Scientist: The target is restriction endonuclease subunit M from Gammaproteobacteria, possibly just one domain of it: MNIKKLSEIMEVRAGHTFRGKAEDGSRNDGYKVVQIKDIREGGVDFSTLPFAAVELGKAKNILHSDDILIPLRGNRIEAALITLPNELPVITTNQIAILSAPRADVKSAYICWYLNSNEGRSQISRLKVGSVISNIGLKDLSNLPVPLPNLHTQIKIAKAYKNWISQKKILESLTNNGEKILDTFCTKLLREDP

The starting design is a nanobody, numbered sequentially along its chain: QVQLVESGGGSAQPGGSLRLSCAVSGSTDNINRMGWFRQAPGKQRELVARIFRRSGMINYADSVKGRFTISRDNGWNTVYLQSNSLKPEDSAVYYCNVQVYDEDDLDLDDYWGQGTQVTVSS

Computed backbone of the complex, before any changes:
């Protein structure tokens, strides 16, 4: 198995450094911002993101499709593969690393799967510093060892991973719908009690 | 589906120039990025230049910065590589690459051309 440092196969950079809060609820245009709380189930729901507390043109490291976001803080680290179907510019914070610009023989979805796998999480856990809230240094993340099989194997793993992420999204939606139906029905019964 | 055809390769003297073109056919509405890669004999394929649709951001390999310029037409139907101040170490097969969002697969697909040879005499 060929093992490579993460920085040998992708660019590793931090997100934008904000002076205060990353989001600005009073804005109705500009960058959208991804924060750690927005990363769930291997992805980001871009339709729910708030506008960033920075003017257009003042931020660097705009996100692109095929980028991977990985939190640098927290006890549970979950990587997200980015797919941006529209033109609205999106950034993230300096608490999140941006993995981009993969080599020609590297599939980003494979890397994202690895980072979220049991082995990948174990390797990331070895980088954590701090006893209460764990932090990962950008340099240490850059040196993370990553197994790099041939591209054919990466593509197989990537397809299986993307299919599962899609299935998880459907299951989450069904669960949420079921909970809403139950609440609505039971609330009606409660309120119809003479 | 996307198909790519490279052109403009050939021979050059050290210090000379070549302009590579890549014609992109098929659906181009969902292009994420376009670029040029190269592969010399016995070496791995490496990035030369890449341009992103969303931001217009361009990445160049350090070995070509200041010498090569990537560009594209307004419709994203053609990507160009203007290769100036050519060196013998620039000799390689140059490949066009286009990454497209596939709505059917809900995934990003990479498409590659057949390659065009660039040879710089020593």
């Amino acid at each position: 198995m060929n093992i490579k440092k993460l920085s040998e196969i992708m660019e590793v950079r931090a997100g934008h450094t904000f002076r205060g809060k990353a989001e600005d609820g009073s804005r109705n245009d500009g960058y959208k911002v991804v924060q750690i709380k927005d990363i769930r189930e291997g992805g980001v729901d871009f339709s729910t993101l708030p506008f960033a507390a920075v003017e257009l043109g003042k931020a660097k490291n705009i996100l692109h499709s095929d980028d991977i976001l990985i939190p640098l803080r927290g006890n549970r680290i979950e990587a997200a593969l980015i797919t941006l179907p529209n033109e609205l510019p999106v950034i993230t914070t300096n608490q999140i690393a941006i993995l981009s610009a993969p080599r020609a023989d590297v599939k980003s979805a494979y890397i994202c799967w690895y980072l979220n796998s049991n082995e990948g999480r174990s390797q990331i856990s070895r980088l954590k510093v701090g006893s209460v809230i764990s932090n990962i240094g950008l340099k240490d993340l850059s040196n993370l060892p990553v197994p790099l099989p041939n591209l054919h194997t990466q593509i197989k793993i990537a397809k299986a991973y993307k299919n599962w992420i899609s299935q998880k999204k459907i299951l989450e939606s069904l669960t949420n719908n079921g909970e809403k139906i139950l609440d609505t029905f039971c609330t009606k019964l409660l309120r119809e009690d003479p | 589906q996307v198909q790519l055809v490279e052109s403009g390769g050939g021979s050059a003297q050290p210090g000379g120039s070549l302009r590579l073109s890549c014609a992109v056919s098929g659906s181009t509405d969902n292009i994420n990025r376009m670029g040029w890669f190269r592969q010399a004999p016995g070496k791995q394929r490496e990035l030369v230049a890449r341009i992103f649709r969303r931001s217009g951001m361009i990445n160049y390999a350090d070995s070509v910065k200041g010498r090569f310029t990537i560009s594209r037409d307004n419709g994203w139907n053609t990507v160009y590589l203007q290769s100036n101040s050519l060196k013998p170490e620039d000799s390689a097969v140059y490949y066009c690459n286009v990454q497209v969002y596939d709505e059917d697969d809900l995934d990003l697909d990479d498409y590659w051309g057949q390659g065009t040879q660039v040879t710089v005499s020593s």

How does it sit on the target?

Colleague: It has no well-defined position, so no contact can be trusted. All structures and binding effects here are model predictions, and experiments might show something different.

Scientist: What does N32F do, in the binder's CDR1?

Colleague: It ranks worse than the start. A small polar amide becomes an aromatic ring, but neither version settles on the target, so contacts offer no explanation.

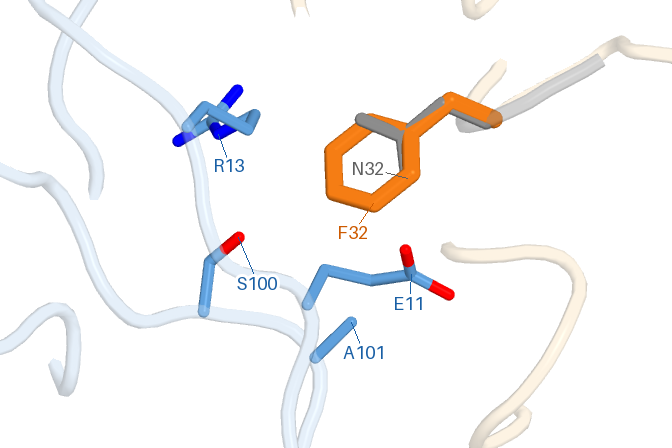
N32F near target Glu11, Arg13, Ser100 and Ala101, with the old binder overlaid on the new pose; old side chains are gray, new ones orange and target residues blue. Dashes in these pictures mark polar contacts in a single prediction; the discussion ignores those that don't recur across predictions.

Scientist: And Q99K, in CDR3?

Colleague: That swap is predicted to be harmful. Lysine adds positive charge where glutamine is neutral, though with the placement still uncertain I can't name a partner for either.

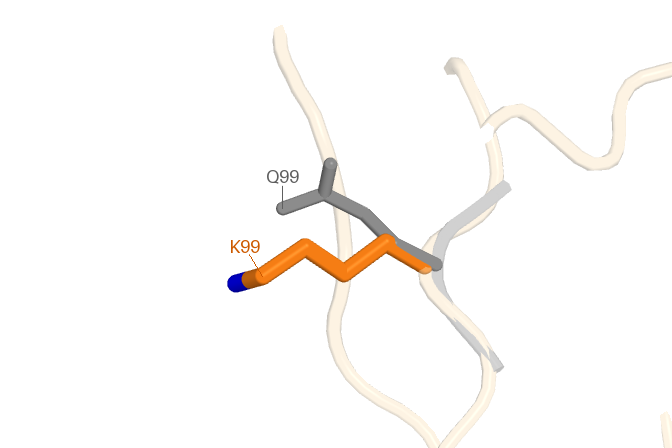
Q99K with the old binder overlaid on the new pose and no target residue close enough to draw.

Scientist: What about F52N+R54D, both in CDR2?

Colleague: The pair scores below the start. It removes a ring and reverses a charge, and without a reliable pose I can't apportion the loss.

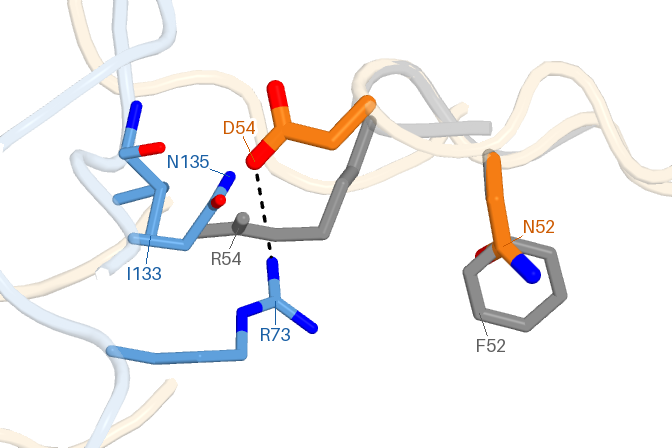
F52N+R54D near target Arg73, Ile133 and Asn135, with the old binder overlaid on the new pose.

Scientist: How does F52H fare?

Colleague: It ranks worse. Histidine keeps a ring, smaller and more polar, and the binding site stays unresolved.

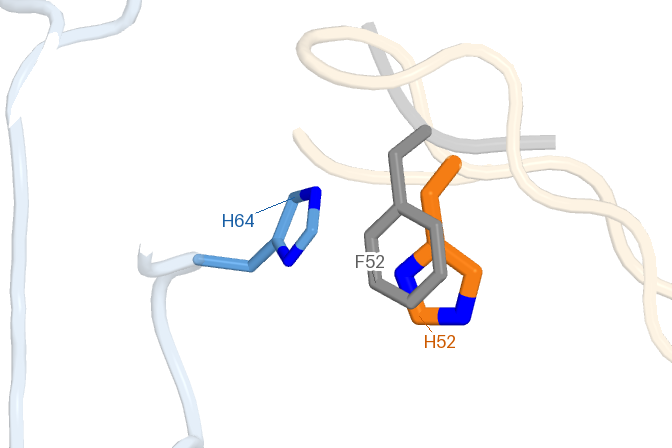
F52H beside target His64.

Scientist: And S55L, further along CDR2?

Colleague: The modelled interaction gets weaker. Leucine trades a hydroxyl for hydrophobic bulk, with no dependable contact before or after.

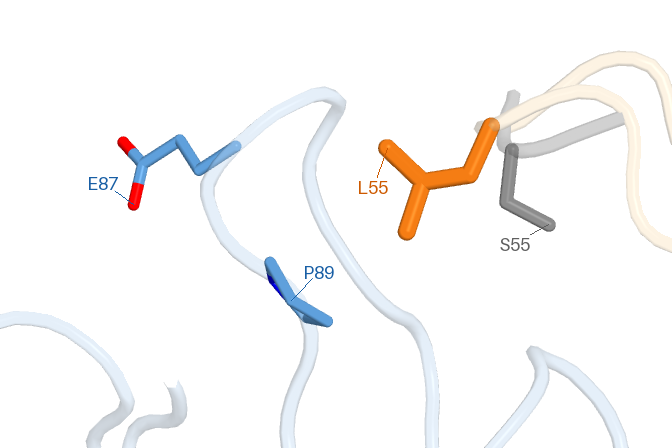
S55L near target Glu87 and Pro89, with the old binder overlaid on the new pose.

Scientist: What happens with N32A?

Colleague: It scores below the start. Trimming the amide to a methyl group removes side-chain hydrogen bonding, but the pose is too uncertain to show whether that is why.

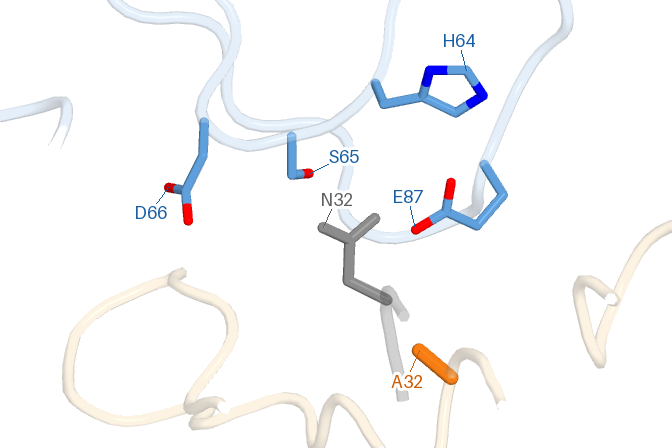
N32A near target His64, Ser65, Asp66 and Glu87.

Scientist: How about F52N+S55I?

Colleague: Together they are predicted to weaken binding. One CDR2 position becomes more polar and the other more hydrophobic, and the binder still finds no clear seat.

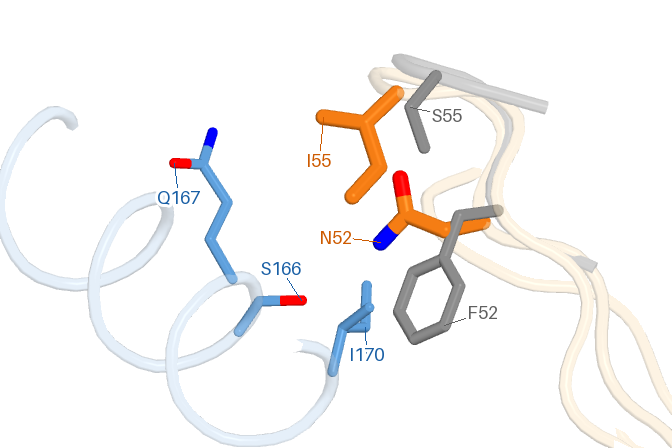
F52N+S55I near target Ser166, Gln167 and Ile170, with the old binder overlaid on the new pose.

Scientist: And M57F, also in CDR2?

Colleague: It ranks worse. A rigid ring replaces a flexible side chain, again with no trustworthy interface to interpret.

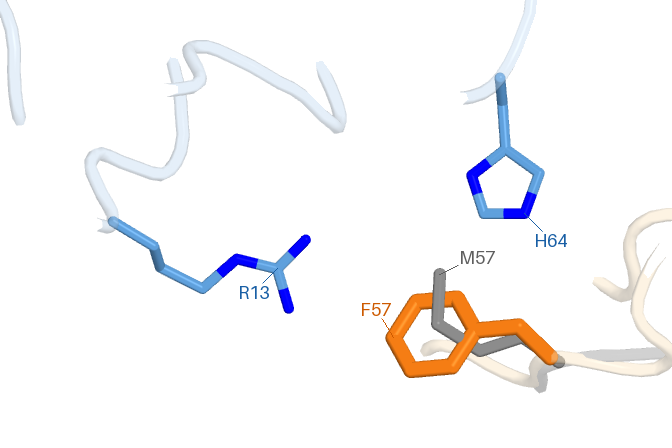
M57F near target Arg13 and His64.

Scientist: What does N32Y give?

Colleague: It is predicted to be harmful, and the placement remains doubtful. Phenylalanine, alanine and tyrosine all fall short of the binder's Asn32, which suggests that size alone is not the issue. The starting design remains the current lead.

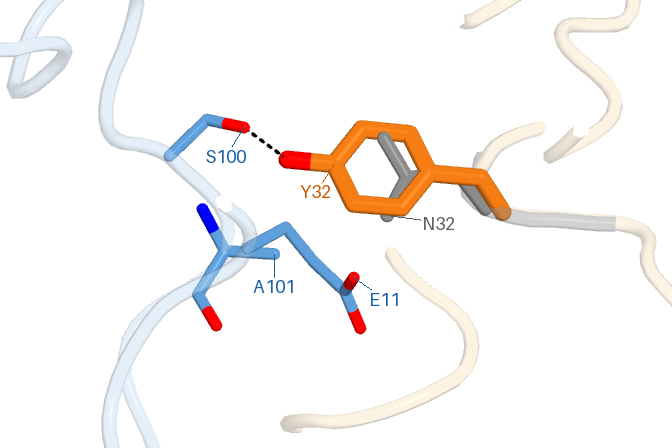
N32Y near target Glu11, Ser100 and Ala101, with the old binder overlaid on the new pose.

Scientist: What about D109N, in CDR3?

Colleague: The modelled interaction gets stronger, and this becomes the current lead. The binder now takes a definite position, although its Asn109 makes no consistent contact with the target. The swap keeps the side chain's shape while removing a negative charge from a very acidic loop. Less repulsion within that loop or with the target could help, but that is an inference.

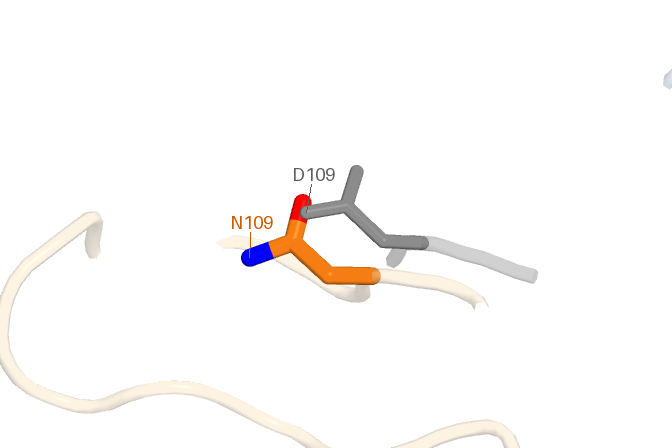
D109N, with no target residue close enough to draw.

Scientist: With that carried forward, what does R54Q do in CDR2?

Colleague: It is predicted to be harmless, ranking about level, and the current lead stays. The binder's Arg54 rests against target Leu84 and hydrogen-bonds to the backbone of target Glu87 and Leu88. Glutamine does the same, so this loop seems to need a hydrogen-bonding partner more than a positive charge. Elsewhere, the binder's Arg50 loses its hydrogen bond to the backbone of target Pro102.

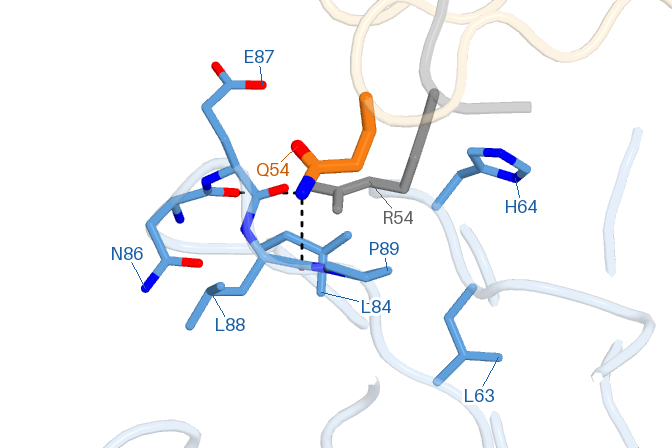
R54Q beside target Leu63, His64, Leu84 and Asn86 through Pro89.

Scientist: And R50F, at the start of CDR2?

Colleague: That ranks worse than the current lead. The binder's Arg50 lies against target Ala101 and makes that bond to Pro102. A phenylalanine side chain cannot donate a hydrogen bond, and the pose becomes uncertain again. The lost bond is unlikely to be the whole reason, since it also disappears with R54Q at no evident cost.

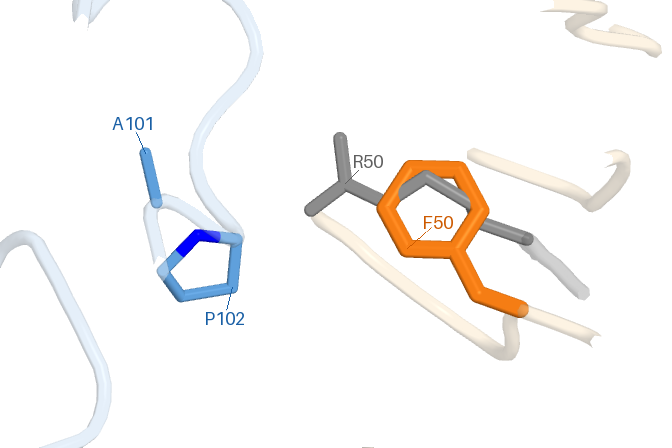
R50F beside target Ala101 and Pro102.

Scientist: How does D110Y turn out, in CDR3?

Colleague: It scores far below the current lead. The binder's Asp110 forms a salt bridge with target Lys107. Neutral, bulky tyrosine cannot replace that, and the binder loses its defined placement. The charge pair plausibly anchors this design, so neighbouring aspartates can have quite different value.

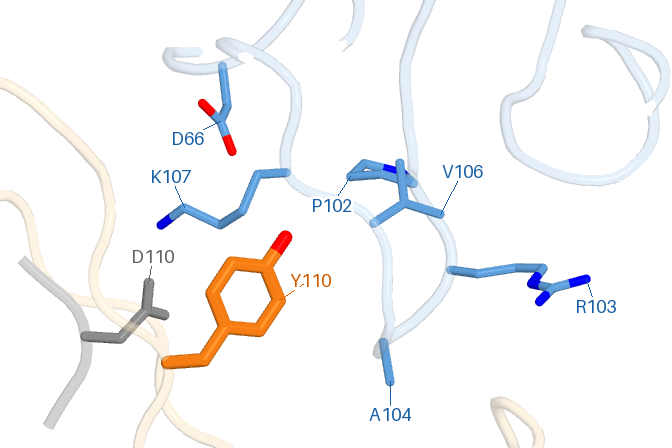
D110Y near target Asp66, Pro102, Arg103, Ala104, Val106 and Lys107.

Scientist: What about L106Q, in the same loop?

Colleague: It is predicted to strengthen binding and joins D109N in the current lead. Neither leucine nor glutamine holds a lasting target contact here. The gains appear in the binder's framework, where Gln44 hydrogen-bonds to target Arg103 and Arg45 settles against target Ala104. A polar residue may let CDR3 sit differently, but the link is indirect and the contacts don't establish it.

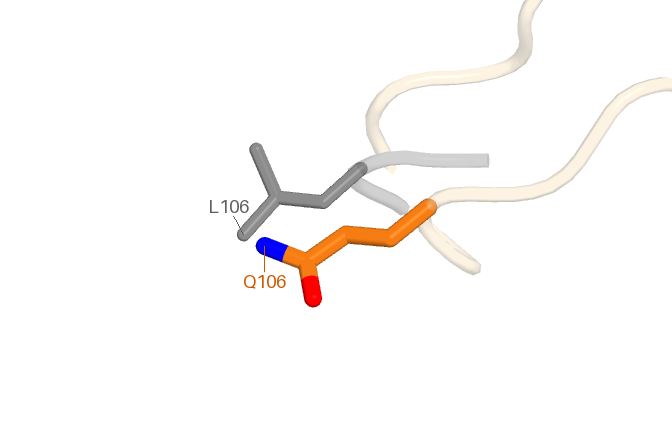
L106Q, with no target residue close enough to draw.

Scientist: And R54Q+L108W, in CDR2 and CDR3?

Colleague: The pair ranks far better, and both swaps enter the current lead. The binder's Leu108 touches target Ser65 and Asp66. Tryptophan keeps those contacts, reaches target Thr83 and hydrogen-bonds to it, while its backbone bonds to target Lys107. An indole suits such a polar patch because it offers both a broad surface and a hydrogen-bond donor.

In this lead's predecessor, the binder's Arg54 lies against target Leu84 and Glu87 and bonds to the backbone from Asn86 to Leu88. Gln54 keeps the bonds to Asn86 and Leu88 and still touches Glu87.

Nearby, the backbone of the binder's Gln106 gains a hydrogen bond to target Lys162. The binder's Asp107 gains a salt bridge with target Lys107, though it also comes close to the like-charged target Asp66. R54Q alone makes little difference on an earlier design, which points toward the tryptophan, but L108W is never tested by itself.

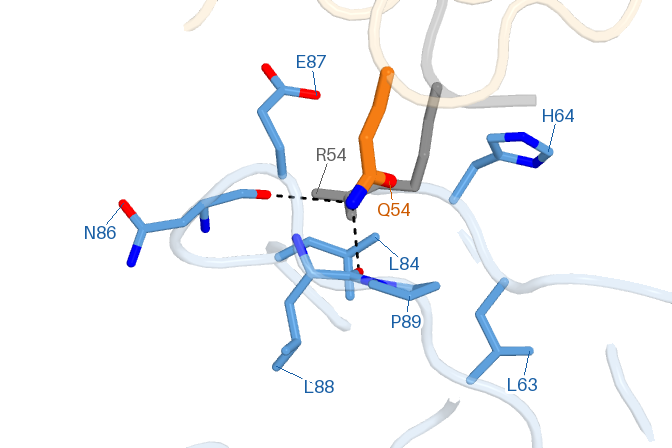
The R54Q swap beside target Leu63, His64, Leu84 and Asn86 through Pro89.

Scientist: What does N32A do on this background?

Colleague: The modelled interaction gets much weaker. The binder's Asn32 sits against target Ser65 and hydrogen-bonds to its backbone, while alanine keeps no regular contact. A short amide appears well matched to this loop. That fits the earlier losses with alanine and the aromatics, although those poses are too uncertain to confirm it.

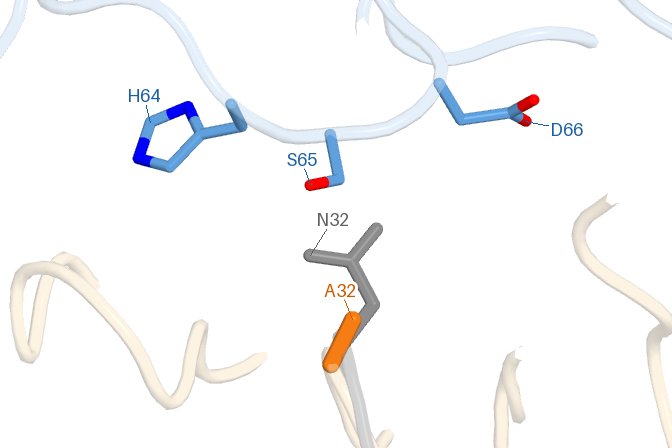
N32A beside target His64, Ser65 and Asp66.

Scientist: And Q99G?

Colleague: It is predicted to be very harmful. The binder's Gln99 presses against target Asp66 and hydrogen-bonds to it, and glycine does neither. The binder's Trp108 also loses its hold on target Thr83, while Gln54 shifts from target Glu87 to Leu84. Glutamine may therefore both engage the aspartate and support CDR3, which glycine could loosen. Lysine also ranks worse here on the starting design, so just any long hydrogen-bond donor may not do.

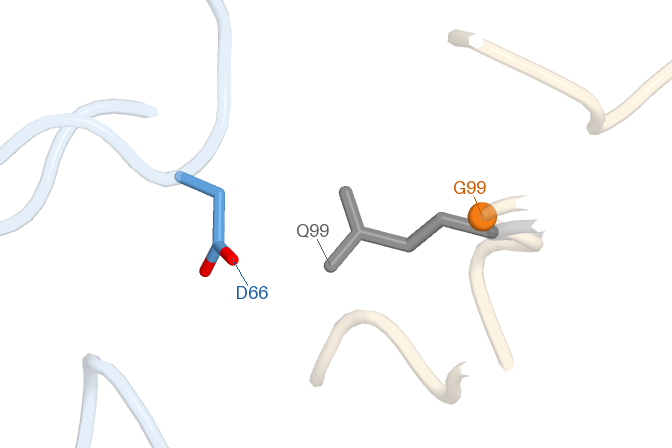
Q99G beside target Asp66.

Scientist: How does R50F+F52Y compare?

Colleague: It scores about the same, so the current lead is kept. The binder's Phe50 rests on target Ala101 as arginine does, and Tyr52 lies against target His64 as phenylalanine does. The binder's Asn59 gains a hydrogen bond to target Glu11, while Gln54 stops touching target Glu87. By now Arg50 only provides surface contact, which a ring can also supply. That may be why R50F is tolerated here after hurting earlier, though compensation by F52Y is also possible.

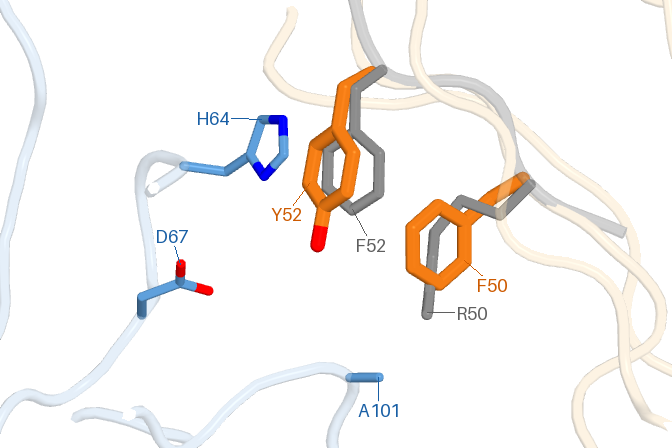
R50F+F52Y near target His64, Asp67 and Ala101.

Scientist: Which design comes out best overall?

Colleague: The one carrying R54Q+L106Q+L108W+D109N. It ranks far better than the start and has a confidently predicted interface. Its sequence is: QVQLVESGGGSAQPGGSLRLSCAVSGSTDNINRMGWFRQAPGKQRELVARIFRQSGMINYADSVKGRFTISRDNGWNTVYLQSNSLKPEDSAVYYCNVQVYDEDDQDWNDYWGQGTQVTVSS

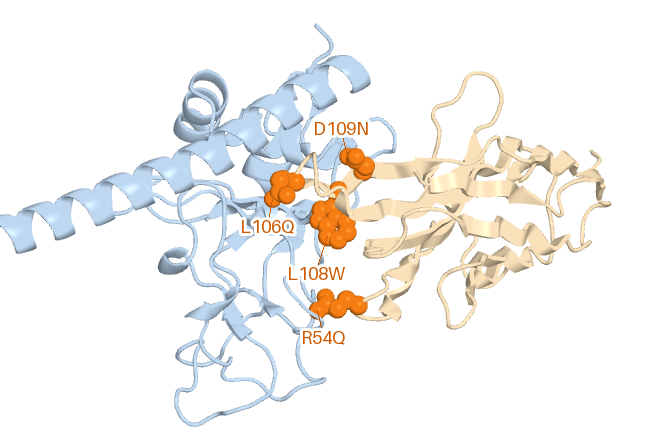
The final complex, with the target pale blue, the binder pale orange and side chains that differ from the start as orange spheres.

Scientist: So what does this target want from a binder?

Colleague: The predictions favor close, largely polar contacts around target His64, Ser65 and Asp66. The best-supported binder residues are the amides Asn32, for the Ser65 backbone, and Gln99, for Asp66. The binder's Arg33 adds a salt bridge to Asp66, though no trial tests it. Target His64 is met by the binder's Phe52, Ser55 and Met57, and tyrosine appears acceptable at 52.

In CDR3, they favor a large ring with a donor, Trp108, reaching target Thr83, and neutral amides at 106 and 109. Target Lys107 draws an acidic partner, the binder's Asp110 earlier and Asp107 in the final design, where Asn109 also hydrogen-bonds to it.

At the edges, binder position 54 suits a donor for the target backbone around Asn86 to Leu88, with no apparent need for charge. Position 50 covers target Ala101. In the framework, Phe37, Arg45 and Trp112 gather around target Ala104, and Gln44 bonds to target Arg103.

The predictions argue against stripping the binder's amides at 32 and 99, restoring the negative charge at 109, or replacing Asp110 with tyrosine. Aromatics at 32 or 57, small polar replacements at 52 and hydrophobic residues at 55 also look unfavorable, though that evidence comes from uncertain poses and partly from paired swaps.